Client: Which surface does this minibinder cover? The target is a Streptomyces F420-dependent PPOX class oxidoreductase of the TIGR03618 family.

Target sequence: MADEVIPRVARGWIDDRAFAVLGIPRTDGSPHLSVVWCMTDGDEVLVSTLRERLKYRLLERDPRATLLVYPRENPNSYVSVEGTVAFHEEGAADLIQALAMRYKGRPYPEEPDAERVTVRLKPERVFVRERPAAGR

Starting binder: SSEDDPGLSPEEVAELKQKLADEALSRIRALAEKYPFAQIFLEMLEALVRHHLRSGDSYKDFKDDISDVLTMAEVPADIGAELEAAAASS

The two are predicted to dock like this:
Amino acid sequence: MADEVIPRVARGWIDDRAFAVLGIPRTDGSPHLSVVWCMTDGDEVLVSTLRERLKYRLLERDPRATLLVYPRENPNSYVSVEGTVAFHEEGAADLIQALAMRYKGRPYPEEPDAERVTVRLKPERVFVRERPAAGR
Amino acid sequence: SSEDDPGLSPEEVAELKQKLADEALSRIRALAEKYPFAQIFLEMLEALVRHHLRSGDSYKDFKDDISDVLTMAEVPADIGAELEAAAASS
């Protein structure tokens, strides 16, 4: 049986300059919500951050996260990706450049002394809501 | 906390946060007026500014989160420029 961790339609949304919000539980149970650029890599979703950022510190303590992704042109559809995060430092500078080229069409500005880290979200639960793009 | 905002009182932190939030909201509203096709997503970004303002995070962490919001808020302008360039090339 073929397993599609990220359904094809949702993969298309994630990889097309999606509006995405990353949710991370705080110690008190309330969520930290931040807007992020994202893209797929195999069965995982990649987000770029810096080691100094609050989202890194929260995920280091408790690596559970949820990513909510809206297609760029369809606010009635979305995918929710619940899962566990791992950090990767190798290639992290390349990731922010790839994301900037995708989202902005230009390189990300140089950040002297930046400690870039890739957040790799491994999906454990994926929910897709697919609705017509317009006219409803 | 004051540990992430050395030299700032809680009142100074609240004032800095409010000032930055007002500036960010003003920018996002201007973008929404200029790029109506993106109104819904720009309004969602306004809501995130307000979310961050209510969070109690340090000014340092707040500023970082607002920077992310503003970076995403500029994406519709890049899309609008592409559409205008395509239309002008007939």

Consultant: The binder's second and third helices cover a hydrophobic patch around the target's Phe19, Val35 and Trp37, bordered by basic residues such as Arg53, Arg57 and Lys104. All structures and outcomes here are computed predictions, untested by experiment.

Client: The binder's Val69 only grazes target Val35. Does the valine 69 to isoleucine variant hold on as well as the parent, our best design so far?

Consultant: Yes, about as well in the prediction. Ile69 packs against Val35, but binder His51 loses a hydrogen bond and binder Asp65 a salt bridge, perhaps offsetting the closer fit.

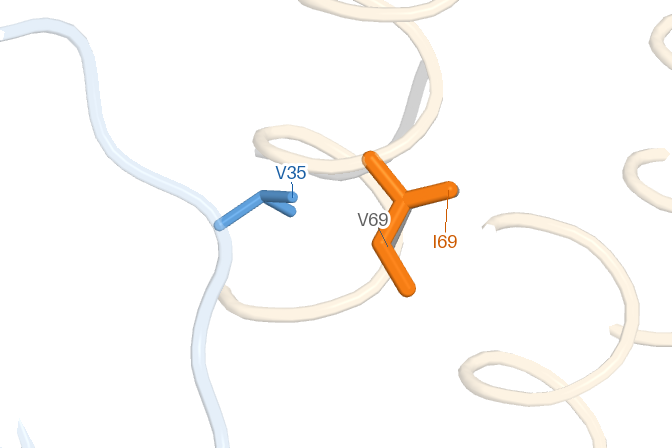
Valine 69 to isoleucine beside target Val35, with the old side chain gray, the new one orange and target residues blue. Dashes in these pictures mark polar contacts in a single prediction; a bond that most other predictions lack is treated as absent in the text.

Client: Binder Thr71 rests on target Trp37. Is threonine 71 to isoleucine bad news for binding?

Consultant: No, it's neutral news in the model. Ile71 rests on the same ring, so extra hydrophobicity seems to add little here.

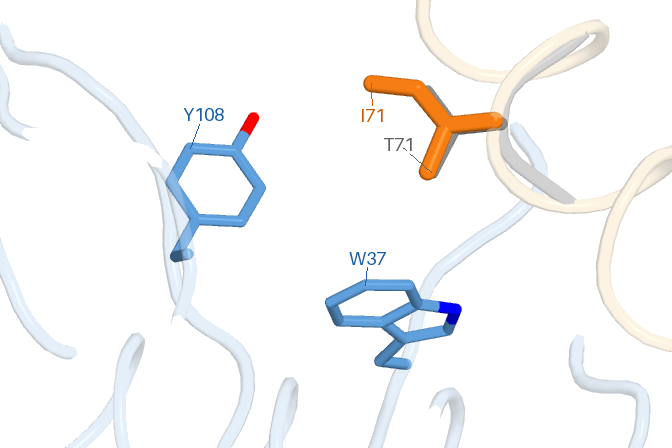
Threonine 71 to isoleucine, with target Trp37 and Tyr108.

Client: Binder Asp78 packs against target Lys104 and forms salt bridges with it and Arg106. Does binding rise after aspartate 78 to asparagine?

Consultant: No, predicted binding stays flat. Uncharged Asn78 keeps the packing but neither bridge. Binder Lys60 picks up a bridge to target Glu52, which may compensate.

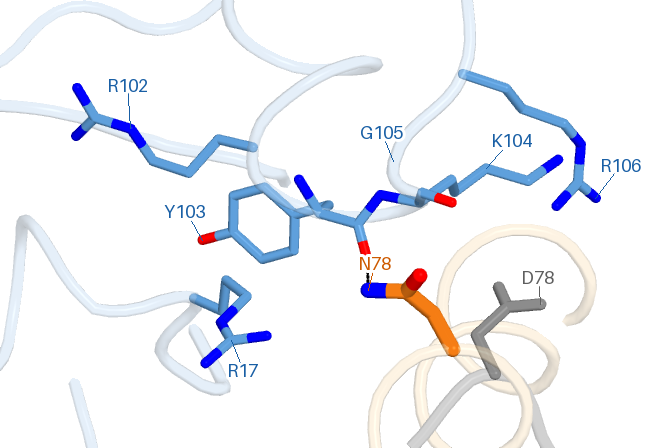
Aspartate 78 to asparagine, near target Tyr103, Lys104 and Arg106.

Client: Binder Phe41 touches target Phe19, Tyr70, Arg72 and Pro75. Is phenylalanine 41 to methionine harmful or helpful?

Consultant: Neither, the prediction suggests. Met41 reaches only Phe19, so the ring's wider contacts may matter less than they appear to.

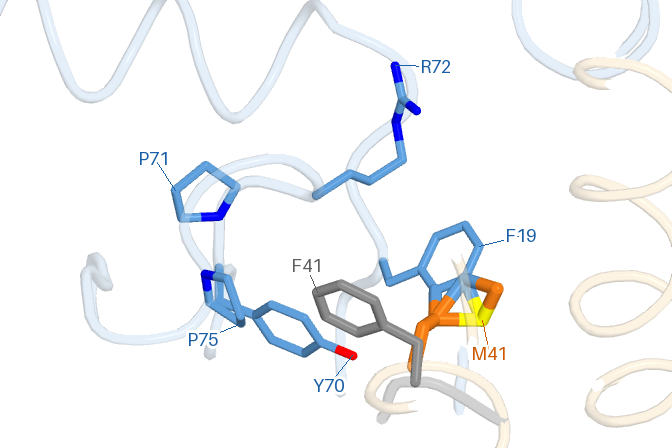
Phenylalanine 41 to methionine, among target Phe19, Tyr70, Arg72 and Pro75.

Client: Binder Met72 lies against target Phe19, Val35, Trp37 and Tyr103, while binder Glu82 pairs with target Arg17. Give me a call on methionine 72 to isoleucine with glutamate 82 to aspartate: keep, cut, or indifferent?

Consultant: Cut; predicted binding worsens. Ile72 touches Val35, Val36 and Trp37 but misses Phe19 and Tyr103, and the shorter Asp82 has no lasting partner. Binder Met44 and Leu45 also leave Phe19. A branched side chain may fit this patch less well than flexible methionine, though either substitution could be responsible.

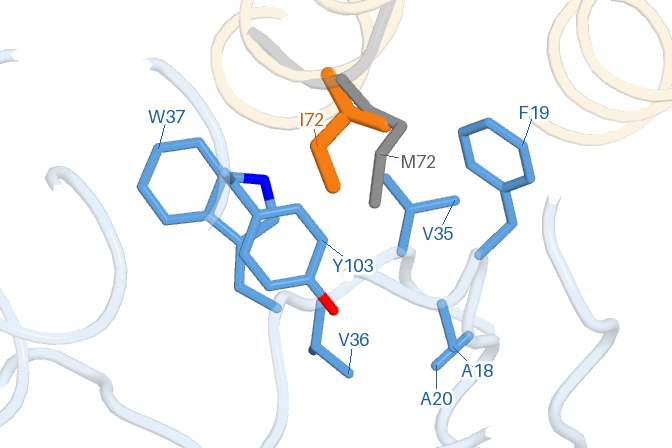
Methionine 72 to isoleucine, with target Phe19, Val35, Val36, Trp37 and Tyr103.

Client: Binder Ile40 sits on target Pro75, and Asp78 bridges to target Lys104 and Arg106. With isoleucine 40 to leucine plus aspartate 78 to asparagine, does the binder hold on as well?

Consultant: Yes, the modelled hold is much the same. Leu40 still covers Pro75, while Asn78 packs against Lys104 and hydrogen-bonds to its backbone. Again, the charge at 78 looks dispensable.

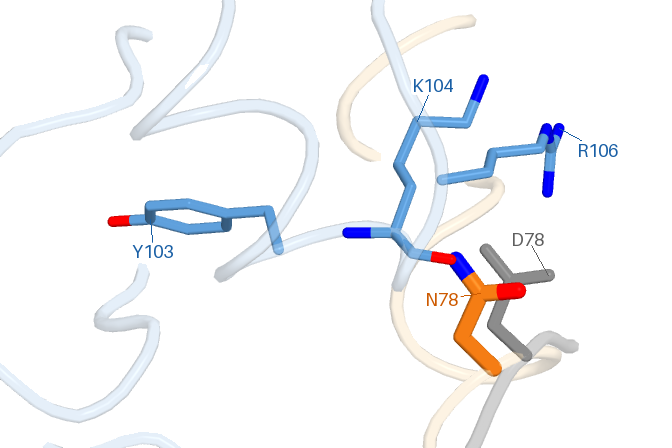
Aspartate 78 to asparagine, with target Tyr103, Lys104 and Arg106.

Client: Binder Asp64 meets target Arg53 through packing, a backbone hydrogen bond and a salt bridge. Is aspartate 64 to serine bad news?

Consultant: No, predicted binding barely moves. Ser64 gives up only the bridge. Binder Asp65 and Asp68 also pair with Arg53, which probably makes this charge redundant.

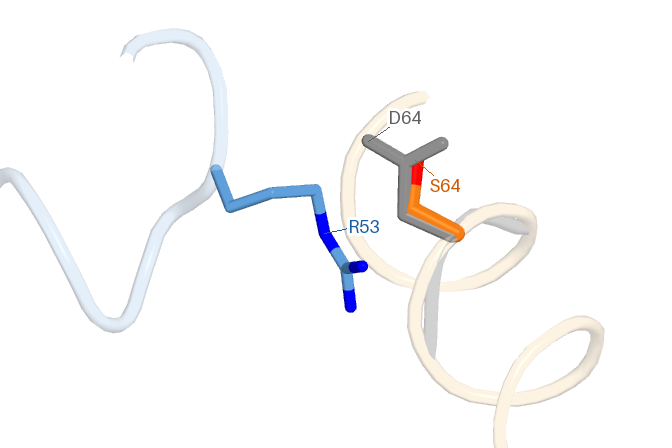
Aspartate 64 to serine, beside target Arg53.

Client: Binder Phe41 spans target Phe19, Tyr70, Arg72 and Pro75, and Thr71 touches target Trp37. Does binding rise after phenylalanine 41 to glycine with threonine 71 to isoleucine?

Consultant: No, it stays level in the model. Gly41 scarcely reaches Phe19, and Ile71 remains on Trp37. The contacts don't explain why losing a whole ring is tolerated.

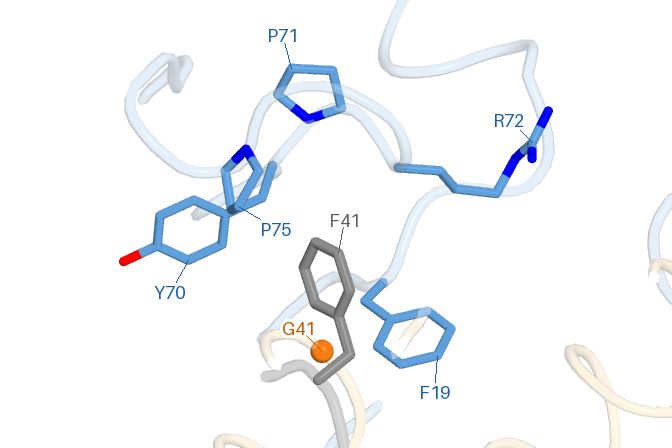
Phenylalanine 41 to glycine, facing target Phe19, Tyr70, Arg72 and Pro75.

Client: Binder Leu45 nestles against target Phe19 and Val35. Is leucine 45 to tyrosine harmful or helpful?

Consultant: Harmful, by the prediction. Tyr45 keeps both partners, but binder Met44 comes off Phe19 while binder Val75 and Pro76 move onto it. The bulkier, more polar ring probably disturbs how the helices sit on this patch.

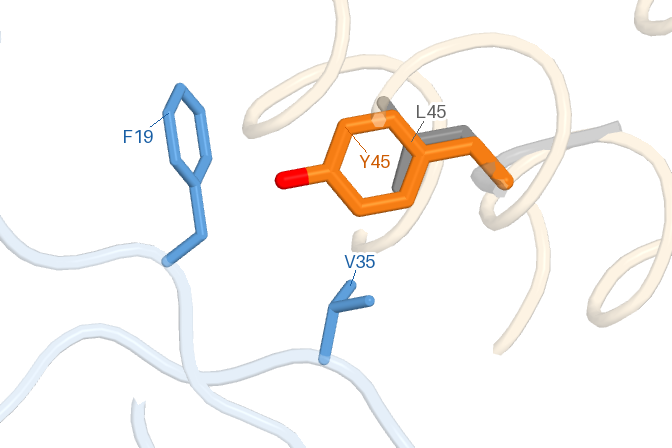
Leucine 45 to tyrosine, against target Phe19 and Val35.

Client: Glu33, in the binder's first helix, has no regular target contact. What's your call on glutamate 33 to alanine?

Consultant: Indifferent; computed binding is flat. Ala33 makes no contact either, as suits a position away from the interface.

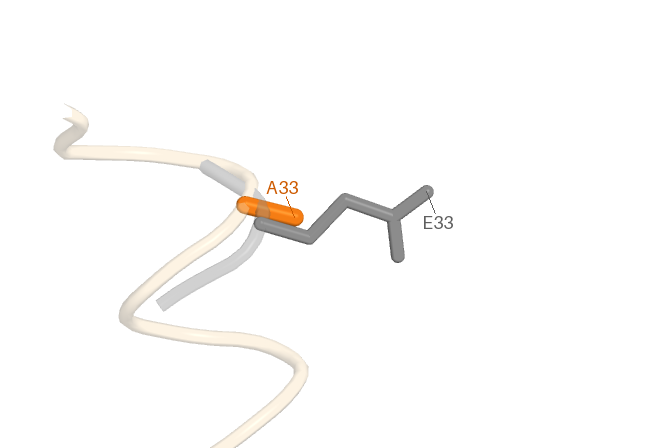
Glutamate 33 to alanine, with no target residue near enough to draw.

Client: Binder His51 packs against target Leu33 and hydrogen-bonds to its backbone, and binder Ile79 leans on target Arg72. Does the variant with histidine 51 to valine and isoleucine 79 to glycine hold on as well?

Consultant: Yes, about equally in the prediction. Neither new residue keeps a target contact, and binder Glu82 parts from target Arg17. These interactions seem secondary to the central packing.

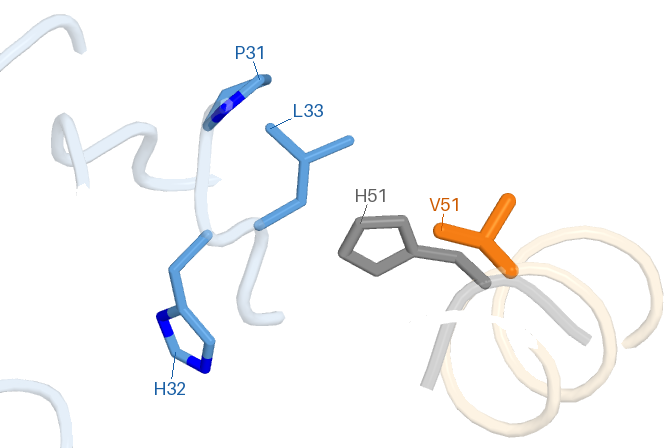
Histidine 51 to valine, near target Pro31, His32 and Leu33.

Client: Binder Leu45 touches target Phe19 and Val35, and Ile79 touches target Arg72. Is leucine 45 to tyrosine with isoleucine 79 to phenylalanine bad news?

Consultant: Yes, predicted binding suffers. Tyr45 retains both partners, while Phe79 leaves Arg72 and only brushes target Arg17. Tyrosine is the likelier cause, since it also sets the design back alone.

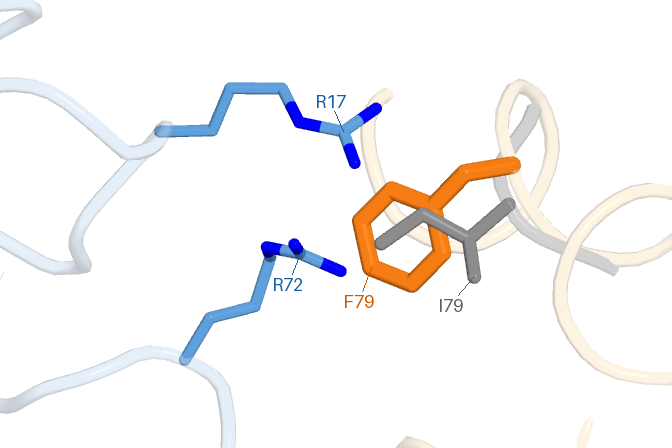
Isoleucine 79 to phenylalanine, with target Arg17 and Arg72.

Client: Binder Gln39 has no steady partner, and Asp78 pairs with target Lys104 and Arg106. Does binding rise after glutamine 39 to arginine with aspartate 78 to glutamate?

Consultant: Yes, predicted binding rises, and this variant becomes the parent. Arg39 stays clear of the target, while Glu78 packs against Lys104 and bridges only to Arg106. Both new residues are good helix formers and might steady the binder, but the contacts don't explain the gain, and neither can take sole credit.

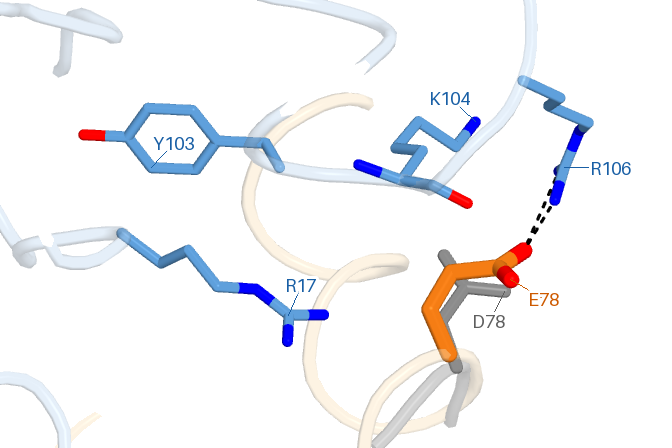
Aspartate 78 to glutamate, with target Arg17, Tyr103, Lys104 and Arg106.

Client: In this parent, Ile40 still sits on target Pro75. Is isoleucine 40 to threonine harmful or helpful?

Consultant: Neither, going by the model. Thr40 keeps that contact, and binder Leu48 meets target Leu33. With leucine also tolerated, position 40 seems undemanding.

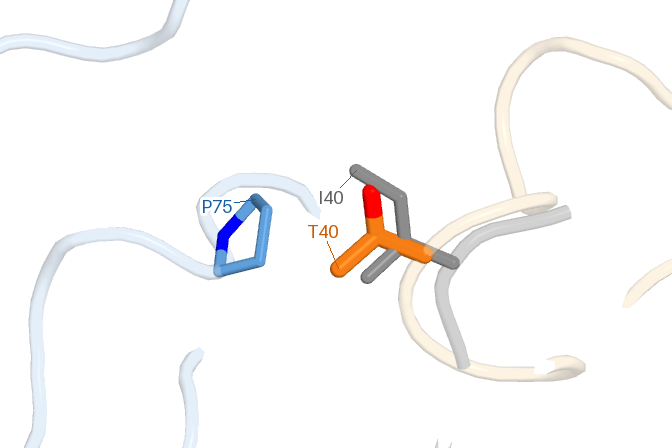
Isoleucine 40 to threonine, beside target Pro75.

Client: The binder's own Pro76, in its third helix, has no lasting target contact. Keep, cut, or indifferent on proline 76 to isoleucine?

Consultant: Keep; predicted binding improves, making this the parent. Ile76 packs against target Phe19, plausibly extending the hydrophobic cover, and replacing proline restores a backbone amide that may help the helix. Elsewhere, binder Leu48 moves from target Val35 to Leu33, and binder Met72 and Glu78 slip off target Tyr103 and Lys104 respectively.

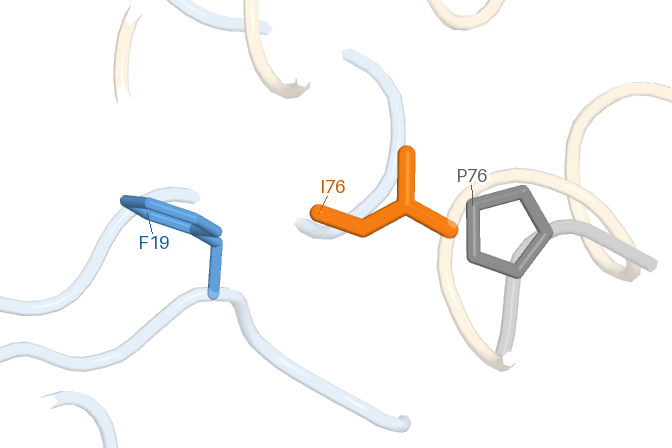
Proline 76 to isoleucine, next to target Phe19.

Client: Binder Ile76 now touches target Phe19, and His51 bonds to the backbone of target Leu33. With histidine 51 to serine and isoleucine 76 to tyrosine, does it hold on as well?

Consultant: Yes, just about as well in the model. Ser51 loses touch with the target. Tyr76 packs against target Ala18, Phe19 and Arg72, and hydrogen-bonds to the backbone of Arg17 and Phe19. There seems to be room for a ring, though gains and losses may cancel.

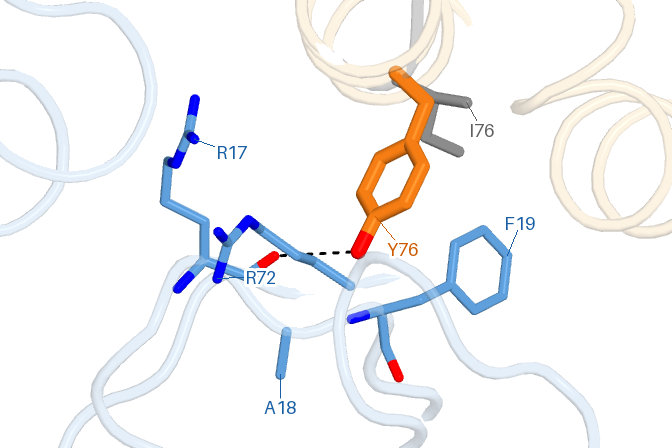
Isoleucine 76 to tyrosine, among target Arg17, Ala18, Phe19 and Arg72.

Client: Binder Asp68 forms salt bridges with target Arg53 and Lys55. Is aspartate 68 to serine bad news?

Consultant: No, the predicted effect is neutral. Ser68 only skims target Val35 and Arg53, and binder Asp65 also loses its bridge to Arg53. Water competes for surface charges, which may be why these pairs count for little.

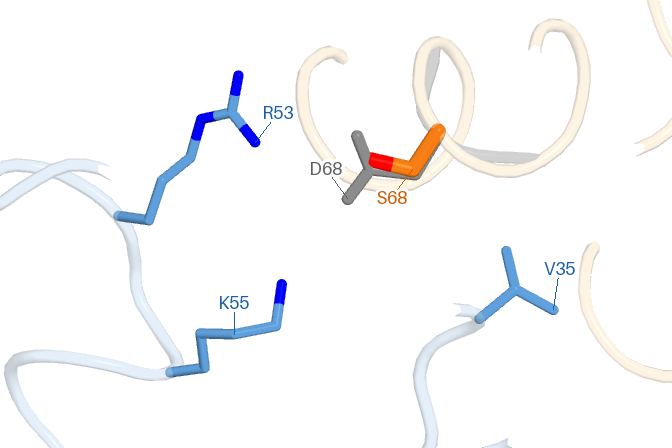
Aspartate 68 to serine, with target Val35, Arg53 and Lys55.

Client: Which design comes out best overall?

Consultant: The one carrying glutamine 39 to arginine, aspartate 78 to glutamate and proline 76 to isoleucine. It is predicted to bind far better than the start, with a confidently modelled interface.

Final binder: SSEDDPGLSPEEVAELKQKLADEALSRIRALAEKYPFARIFLEMLEALVRHHLRSGDSYKDFKDDISDVLTMAEVIAEIGAELEAAAASS

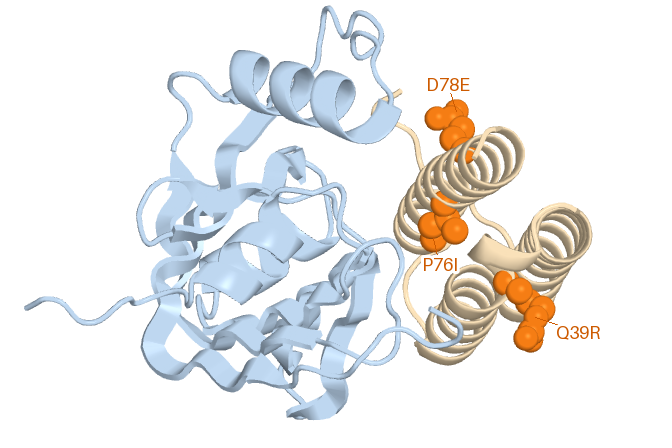
The whole final complex, with the target pale blue, the binder pale orange and side chains that differ from the start as orange spheres.

Client: So what does this target want from a binder?

Consultant: The predictions favor well-fitted hydrophobic cover over its Phe19, Val35 and Trp37. On the binder, that means leucine at 45, methionine at 44 and 72, and a substantial nonpolar side chain such as isoleucine at 76. Every variant that falls back alters 45 or 72.

Around that patch, binder Asp57, Asp61, Asp64, Asp65, Asp68 and Glu82 complement the target's basic rim, although the charge at 64 or 68 can go without predicted cost. Binder His51 and His52 bond to the backbone of target Leu33, with His51 replaceable, and binder positions 40, 41 and 71 are forgiving. Arg39 and Glu78 are favored as a pair, though neither has a steady contact in the final model.

The predictions argue against tyrosine at 45, proline at 76, and isoleucine at 72 combined with aspartate at 82.